# Shaping a helical minibinder against an IDEAL domain-containing protein

A tyrosine on a strand, with acidic side chains for neighbors, marks this site on an IDEAL domain-containing protein from Paenibacillaceae. The surrounding loops add aspartates, more tyrosines and a methionine. The binder is a helical miniprotein of 89 residues.

Target sequence: MYRCEVQIMYDYISIHSIDYKNKVKSKDLEQYLTCDLGLIKESHLKFYKIINQVFVRVNGILARKDGSYAYDSLDGIEEINLIEIDVPSEIDHILEQELADMANAIAKNCSWIIDDDHGLE

Starting binder: GKLFERIIKLFRKIFRFIKENPNLSLEELKAAIEENVEKDKEALLQAKEFFQDPNSPYGKAFKEFKKNLKKLGAPELIEAFEELVEKLQ

Backbone model:
């Protein structure tokens, strides 16, 4: 009997339009991510890149106005308003900087913002 | 303050995790949710009183989260989430 591998719920860097209003065409963003940022497309709106020997996933998503997403928001989507970058549990300073650079580039390209979820007070 | 954004992000993480891991057992899914509820404990403590308020942005977001979990065939995880949040100190 093989042991079952426990899946870890990733944290995400989230980049999205202000109030989730403005959308970009999926094809345009996919071209930017692959051609300019060097991501490899796995499937529709799903990408990865190996950075400093770490596998980093990036996903395009159509979110609702409040940032939640509908059950079917990922399938057949031609416009998106949210990018999520999976953050590994253990990252070094090089990977951390590379992820920050990626997020900032996406935000600048789309005129989007990066979530700041640290202001709880 | 970005309390609402933190709560929405948690709901997105849970939804994506369940959708992407259809072969995990209910127990495995609950364990992952529990770990992330603990990570977001401070945000949840501040927001949880509003989850049942239909006029609050938190209540509206929580209603959508529950609807989404039901669509995934995972209504048992709604109760699990509520119980975990209720236990928070």
């Amino acid at each position: 009997m093989y042991r079952c591998e426990v899946q870890i719920m990733y944290d995400y860097i989230s980049i999205h339009s202000i109030d989730y209003k403005n959308k970009v065409k999926s094809k345009d963003l996919e071209q930017y991510l692959t051609c300019d940022l060097g991501l490899i497309k796995e499937s529709h709106l799903k990408f990865y890149k190996i950075i400093n020997q770490v596998f980093v996933r990036v996903n395009g998503i159509l979110a609702r106005k409040d940032g939640s997403y509908a059950y079917d928001s990922l399938d057949g989507i031609e416009e998106i308003n949210l990018i999520e970058i999976d953050v590994p549990s253990e990252i070094d300073h090089i990977l951390e900087q590379e992820l920050a650079d990626m997020a900032n580039a996406i935000a600048k390209n789309c005129s989007w913002i990066i979530d700041d979820d640290h202001g709880l007070e | 303050g970005k309390l609402f954004e933190r709560i929405i992000k948690l709901f997105r993480k849970i939804f994506r995790f369940i959708k992407e891991n259809p072969n995990l057992s209910l127990e495995e899914l609950k364990a992952a949710i529990e770990e992330n509820v603990e990570k977001d404990k401070e945000a949840l403590l501040q927001a949880k009183e509003f989850f049942q308020d239909p006029n609050s942005p938190y209540g509206k977001a929580f209603k959508e989260f529950k609807k989404n979990l039901k669509k995934l065939g995972a209504p048992e995880l709604i109760e699990a989430f509520e119980e975990l949040v209720e236990k928070l100190q």

All structures here are computed, and each change in binding reflects how a model rates the variant's predicted interface, with nothing measured. Every variant is built on the best design so far and compared with it.

## Helix 1 and its supporting helices

Phe4Lys, near the start of binder helix 1, comes out about level in the prediction and is not kept. The phenylalanine rests against target loop residue Asp66, while the lysine finds no lasting partner. A nearby opposite charge evidently does not guarantee a salt bridge.

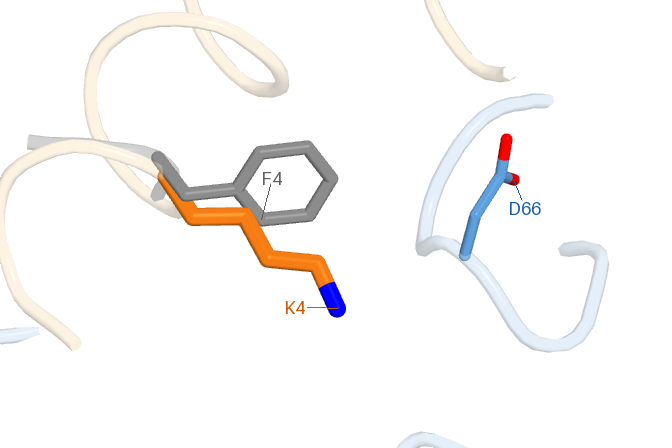
Phe4Lys beside target Asp66, with the old side chain in gray, the new one in orange and the target in blue. The close-ups each come from a single predicted structure, whose polar contacts are dashed; the discussion ignores those that don't recur across predictions.

Ile8Leu, Lys13Arg, Leu72Glu and Glu82Lys together come out behind in the prediction. In the starting design, binder Ile8 lies against target Gly67, and binder Lys13 meets target Met9 and Tyr12 while pairing with Asp11. The other edited positions, in helices 3 and 4, have no regular target contact. The variant cannot be placed reliably, so the contacts do not reveal which edit hurts.

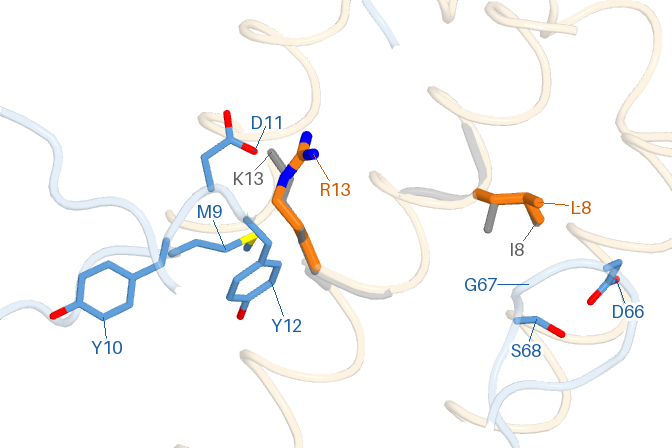
Lys13Arg and Ile8Leu laid onto the earlier pose, near target Met9, Asp11, Tyr12 and Gly67.

Glu5Lys, Asn36Leu, Gln46Lys and Glu64Asn come out far ahead in the prediction, and all four are carried forward. Binder Glu5 hydrogen-bonds to target Tyr20 but sits close to the equally negative Asp115. Lysine lies against target Asp115 and Asp117, plausibly relieving that repulsion.

On helix 3, binder Asn64 gives up the glutamate's salt bridge to target Arg64 and hydrogen-bonds to Asp66, while binder Asn68 gains a hydrogen bond to that arginine. On helix 2, position 46 loses a faint contact with target Leu120, and position 36 shifts from target Met9 to target Ile8. Binder Lys13, Ile14 and Phe17 also leave the methionine. No single edit can take the credit.

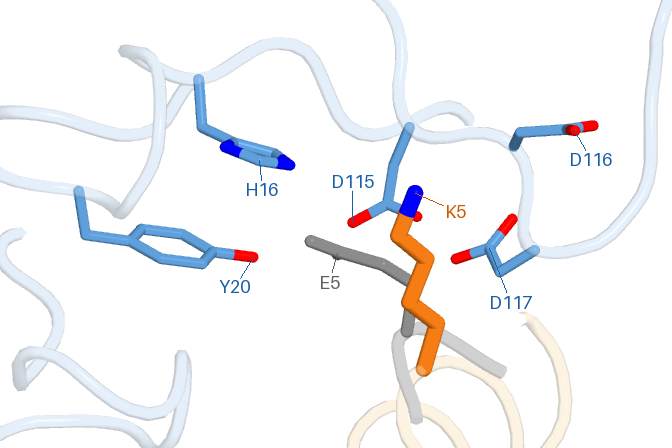
Glu5Lys with target Tyr20, Asp115, Asp116 and Asp117.

## The acidic strand and the tyrosine loop

Combining Ile8Asn, Arg16Tyr, Lys71Ile and Leu72Ser puts the design far behind in the prediction. Beforehand, binder Arg16 on helix 1 lies against target Tyr12 and Tyr69 and forms salt bridges with strand residues Glu84 and Asp86. Binder Ile8 meets target Asp66 and Gly67, and binder Lys71 and, faintly, Leu72 meet target Tyr71. The variant has no dependable pose, and any of its edits could contribute.

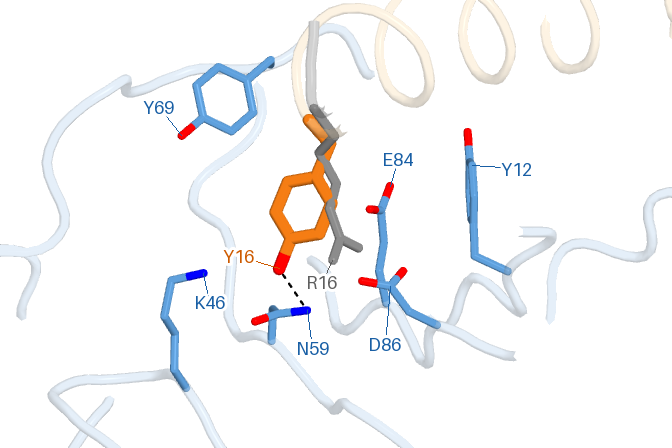
Arg16Tyr among target Tyr12, Tyr69, Glu84 and Asp86.

Arg16Glu alone also lands far behind in the prediction, with no convincing bound arrangement. It puts a negative charge where the arginine pairs with target Glu84 and Asp86, so attraction probably turns into repulsion.

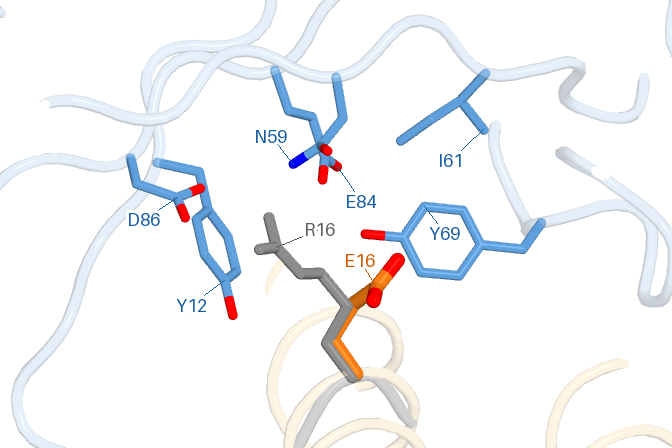
Arg16Glu laid onto the earlier pose, with target Tyr12, Tyr69, Glu84 and Asp86.

With Arg16Tyr by itself, the design again comes out far behind in the prediction and its placement is uncertain. This edit is thus enough for a large loss without its earlier companions. An aromatic ring might suit the target's tyrosines, but it offers the carboxylates no positive charge.

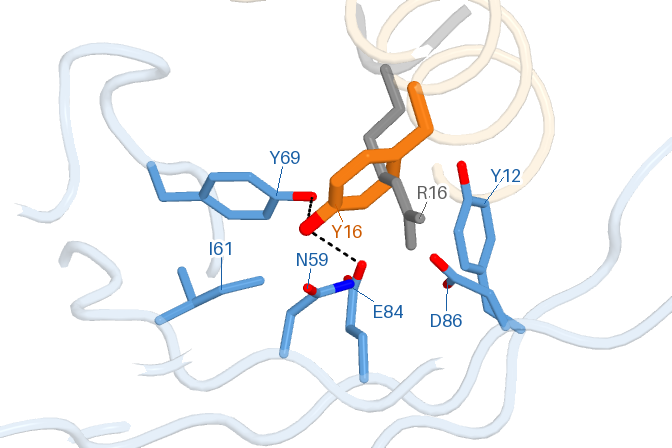
Arg16Tyr near target Tyr12, Asn59, Tyr69, Glu84 and Asp86.

Asn68Trp, on helix 3, falls behind in the prediction. The asparagine hydrogen-bonds to target Arg64 and the backbone of Tyr69, whereas tryptophan leans on target Tyr71 and Asp72. Helix 1 also loses contacts with target Asp66, Tyr20 and Tyr69. The large ring seems a poor trade for a small amide and may disturb how the binder sits.

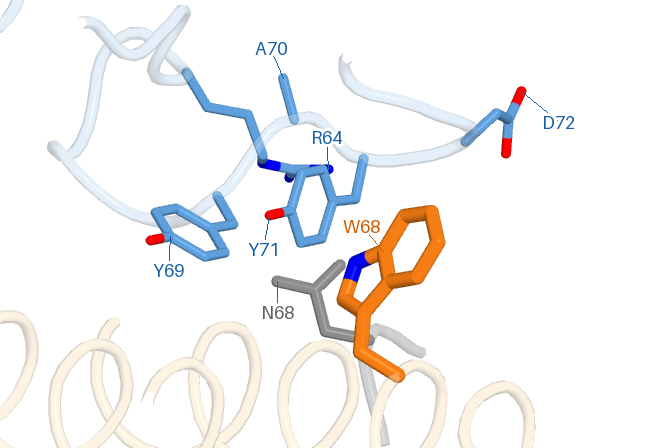
Asn68Trp beside target Arg64, Tyr69, Tyr71 and Asp72.

Arg16Ile comes out far behind in the prediction, again without a trustworthy pose. Isoleucine is short, branched and uncharged, so it cannot reproduce the salt bridges to target Glu84 and Asp86. Acidic, aromatic and aliphatic replacements all fare badly, which suggests that arginine's reach and charge matter here.

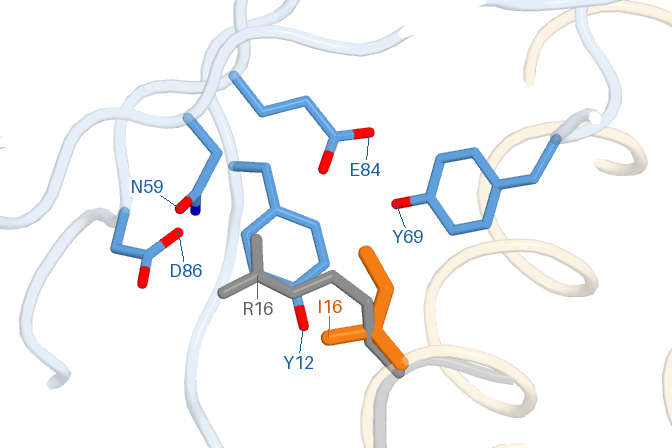
Arg16Ile laid onto the earlier pose, among target Tyr12, Tyr69, Glu84 and Asp86.

A variant with Phe4Tyr, Lys9Phe, Arg16Leu and Leu72Gln finishes far behind in the prediction and cannot be positioned with confidence. Besides altering the residues next to target Asp66 and Tyr71, it removes binder Lys9, which pairs with target Asp11 and Asp117 and hydrogen-bonds to the Tyr12 backbone. Losing binder Arg16 could explain the result alone, so the other edits cannot be judged.

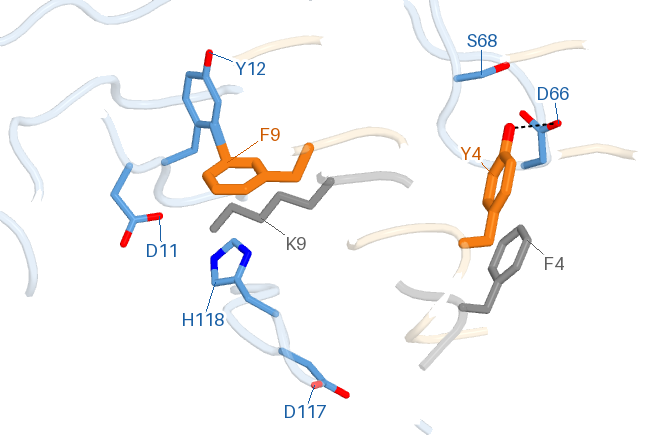
Lys9Phe and Phe4Tyr with target Asp11, Tyr12, Asp66 and Asp117.

## Helix 2 and the methionine loop

Leu36Gln comes out ahead in the prediction and joins the best design so far. Leucine touches target Ile8, while glutamine settles against target Met9. Binder Ile14 regains the methionine, binder Phe17 returns to it from target Ile8, and binder Leu24 meets target Gln7. Glutamine's slimmer, flexible stem may let this target loop nestle between the helices. No hydrogen bond from the glutamine to the target appears, so the benefit looks like one of fit.

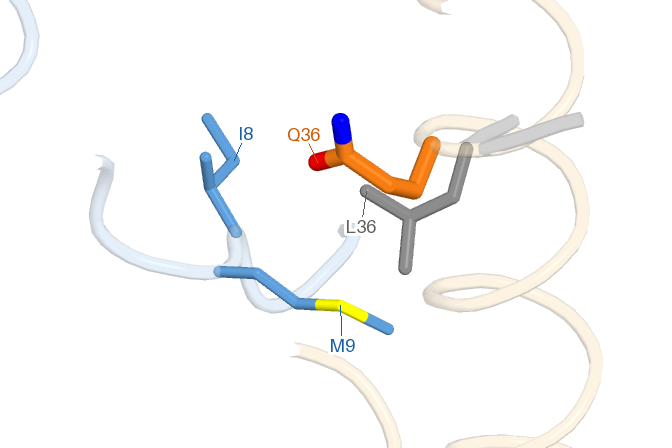
Leu36Gln next to target Ile8 and Met9.

Together, Lys5Asn, Ile8Leu, Ala32Tyr and Gln36Trp drop far behind in the prediction. Binder position 5 trades its salt bridge with target Asp115 for a hydrogen bond to the Asp116 backbone. Binder Leu8 stays on target Gly67 and Ser68, Trp36 stays on target Met9, and Tyr32 reaches target Ile8. Elsewhere, binder Lys13 loses its pairing with target Asp11, and Phe4 leaves target Asp66. Weaker charge pairing and added bulk are both possible causes.

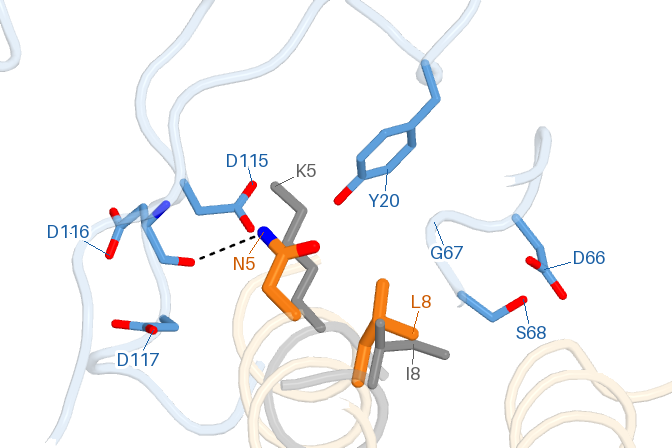
Ile8Leu and Lys5Asn with target Gly67, Ser68, Asp115, Asp116 and Asp117.

Ala32Tyr on its own comes out far behind in the prediction too. The alanine only grazes target Val6, Gln7 and Met9, and the tyrosine merely brushes Met9. Binder Ile14 and Phe17 lose that methionine, and binder Phe15 loses target Tyr71. A small residue here probably leaves room for the target loop, a useful role despite its faint contacts.

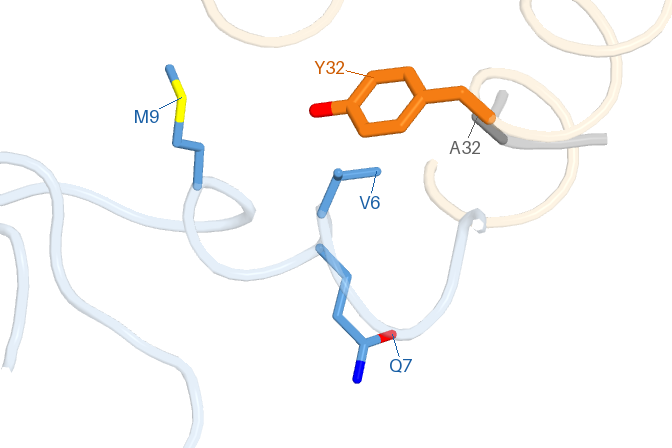
Ala32Tyr facing target Val6, Gln7 and Met9.

## The target's C-terminal tail

Arg6Tyr, early in helix 1, ends up behind in the prediction. Arginine skims target Asp117 and Leu120, while tyrosine sits against Gly119 and Leu120. Binder Lys13 gains target Met9, but binder Lys9 leaves target Asp11 and the Tyr12 backbone for Asp115, and binder Lys19 nears the like charge of target Lys46. These shifts may outweigh the added packing.

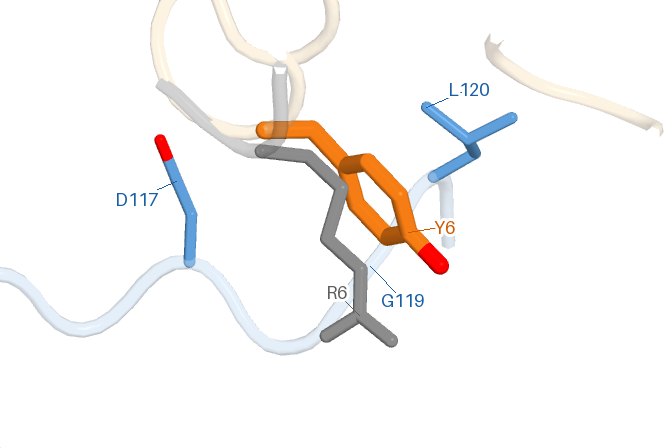
Arg6Tyr alongside target Asp117, Gly119 and Leu120.

The prediction also puts Leu3Glu behind. Binder Leu3 makes a hydrophobic contact with target Leu120 that glutamate does not keep. Binder Lys2 loses target Gly119, and binder Lys9 makes the same switch to target Asp115. The leucine may help hold this acidic tail in place, a job that ill suits another negative charge.

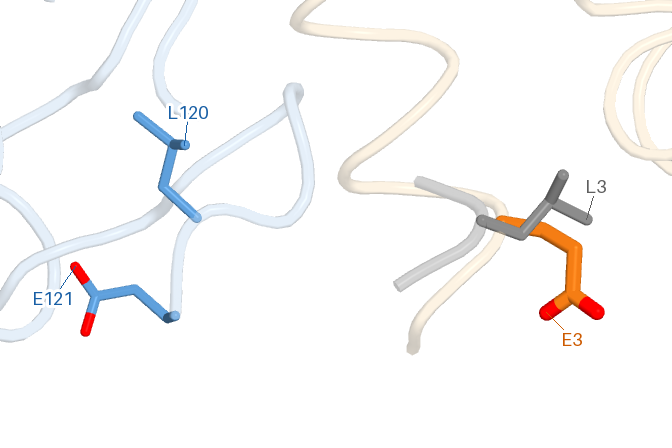
Leu3Glu near target Leu120 and Glu121.

## Helix 3 and the middle of helix 1

Phe15His, Lys46Gln, Asn64Gln and Leu72Glu come out behind in the prediction as a group. Binder Phe15 spans target Tyr69, Tyr71 and Leu74, of which histidine keeps only Tyr69. Binder Gln64 still touches target Arg64 but lacks asparagine's hydrogen bonds to Arg64, Ser68 and the Tyr69 backbone. Binder position 72 lets go of target Tyr71, and position 46 stays marginal. A looser hold on the tyrosine loop is the likely cost, though it cannot be assigned to one edit.

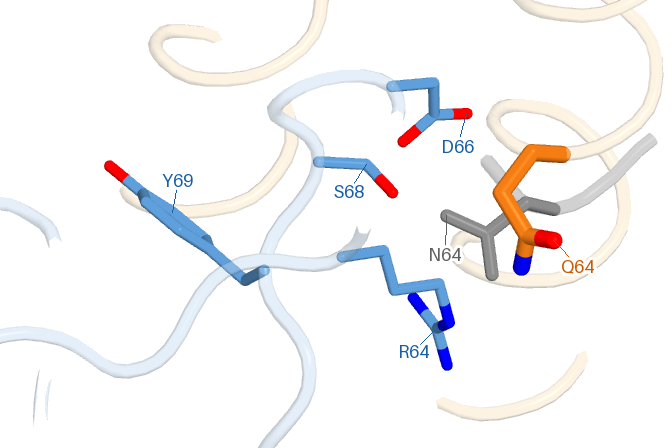
Asn64Gln with target Arg64, Asp66, Ser68 and Tyr69.

With Lys13Trp, Arg16Ile, Leu24Ser and Lys71Ser, the design falls far behind in the prediction. It adopts a different pose in which none of the new residues holds the target, giving up their predecessors' contacts with target Asp11, Glu84, Asp86, Gln7 and Tyr71, among others. Arg16Ile is costly alone and may account for much of this.

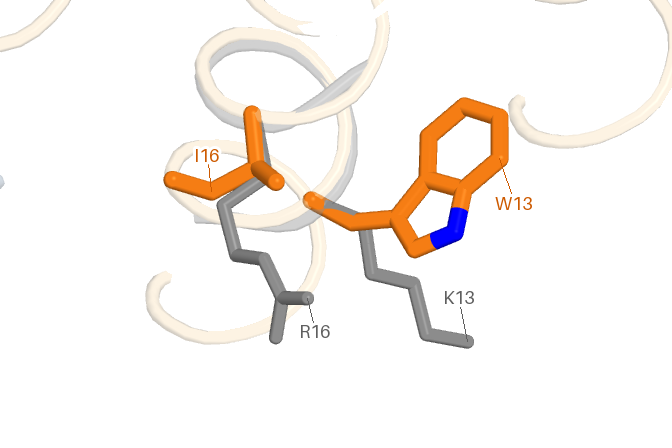
Arg16Ile and Lys13Trp, with the old binder laid onto the new pose and no target residue near enough to draw.

Lys71Tyr comes out roughly even in the prediction, so the lysine stays. Either side chain on helix 3 rests against the target's own Tyr71. Binder Leu72 loses that ring and binder Lys19 approaches target Lys46, with little apparent net effect. A positive charge seems dispensable at this position.

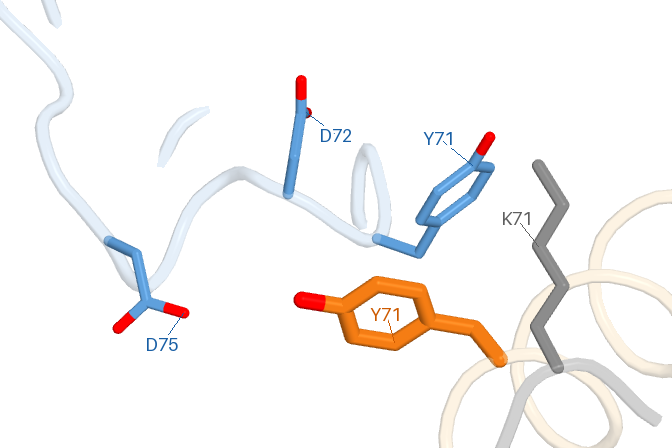
Binder edit Lys71Tyr beside target Tyr71, Asp72 and Asp75.

Leu3Phe, Ile8Thr, Arg12Glu and Lys19Gly leave the design far behind in the prediction, with no reliable placement. Before the edits, binder Arg12 hydrogen-bonds to target Ser14 and the Gly67 backbone, lies against Tyr69 and Leu82, and pairs with Glu84. Reversing its charge is a strong suspect. However, glycine removes binder Lys19's salt bridge to target Asp75 and may weaken the helix, and the other edits alter residues facing target Leu120 and Gly67.

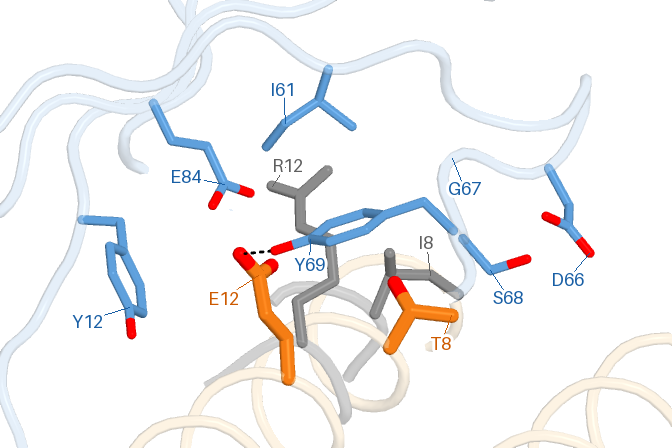
Arg12Glu and Ile8Thr among target Tyr12, Gly67, Ser68, Tyr69 and Glu84.

## The interface as a whole

The best design overall carries Glu5Lys, Asn36Gln, Gln46Lys and Glu64Asn, and comes out far ahead of the start in the prediction, with a confidently modelled interface.

Final binder: GKLFKRIIKLFRKIFRFIKENPNLSLEELKAAIEEQVEKDKEALLKAKEFFQDPNSPYGKAFKNFKKNLKKLGAPELIEAFEELVEKLQ

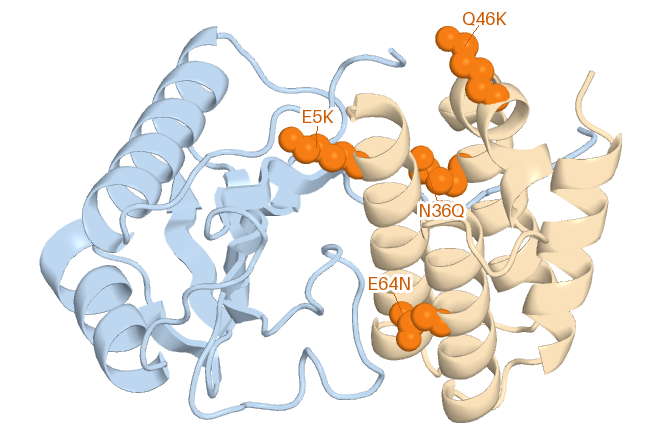
The final complex, with the target in pale blue, the binder in pale orange and the side chains that differ from the start as orange spheres.

The predictions favor a helix that presents long, positive side chains to this acidic target. The clearest case is binder Arg16, facing target Glu84 and Asp86. Binder Arg12, Lys5, Lys9 and Lys13 fit the same pattern, although they are only edited in combinations.

Around them, the predictions favor hydrophobic packing from binder Leu3 on target Leu120 and, less directly, from Phe15 on the tyrosine loop and Ile14 and Phe17 on target Met9. On helix 2, they prefer a small alanine at 32 and glutamine over leucine at 36. On helix 3, they favor a short hydrogen-bonding amide at 68 and probably at 64. Binder position 4 tolerates lysine, and 71 tolerates tyrosine.

They disfavor replacing binder Arg16, pointing acidic residues at the target's carboxylates, and adding bulky aromatics at binder positions 6, 32 or 68, where a larger ring comes with lost contacts elsewhere.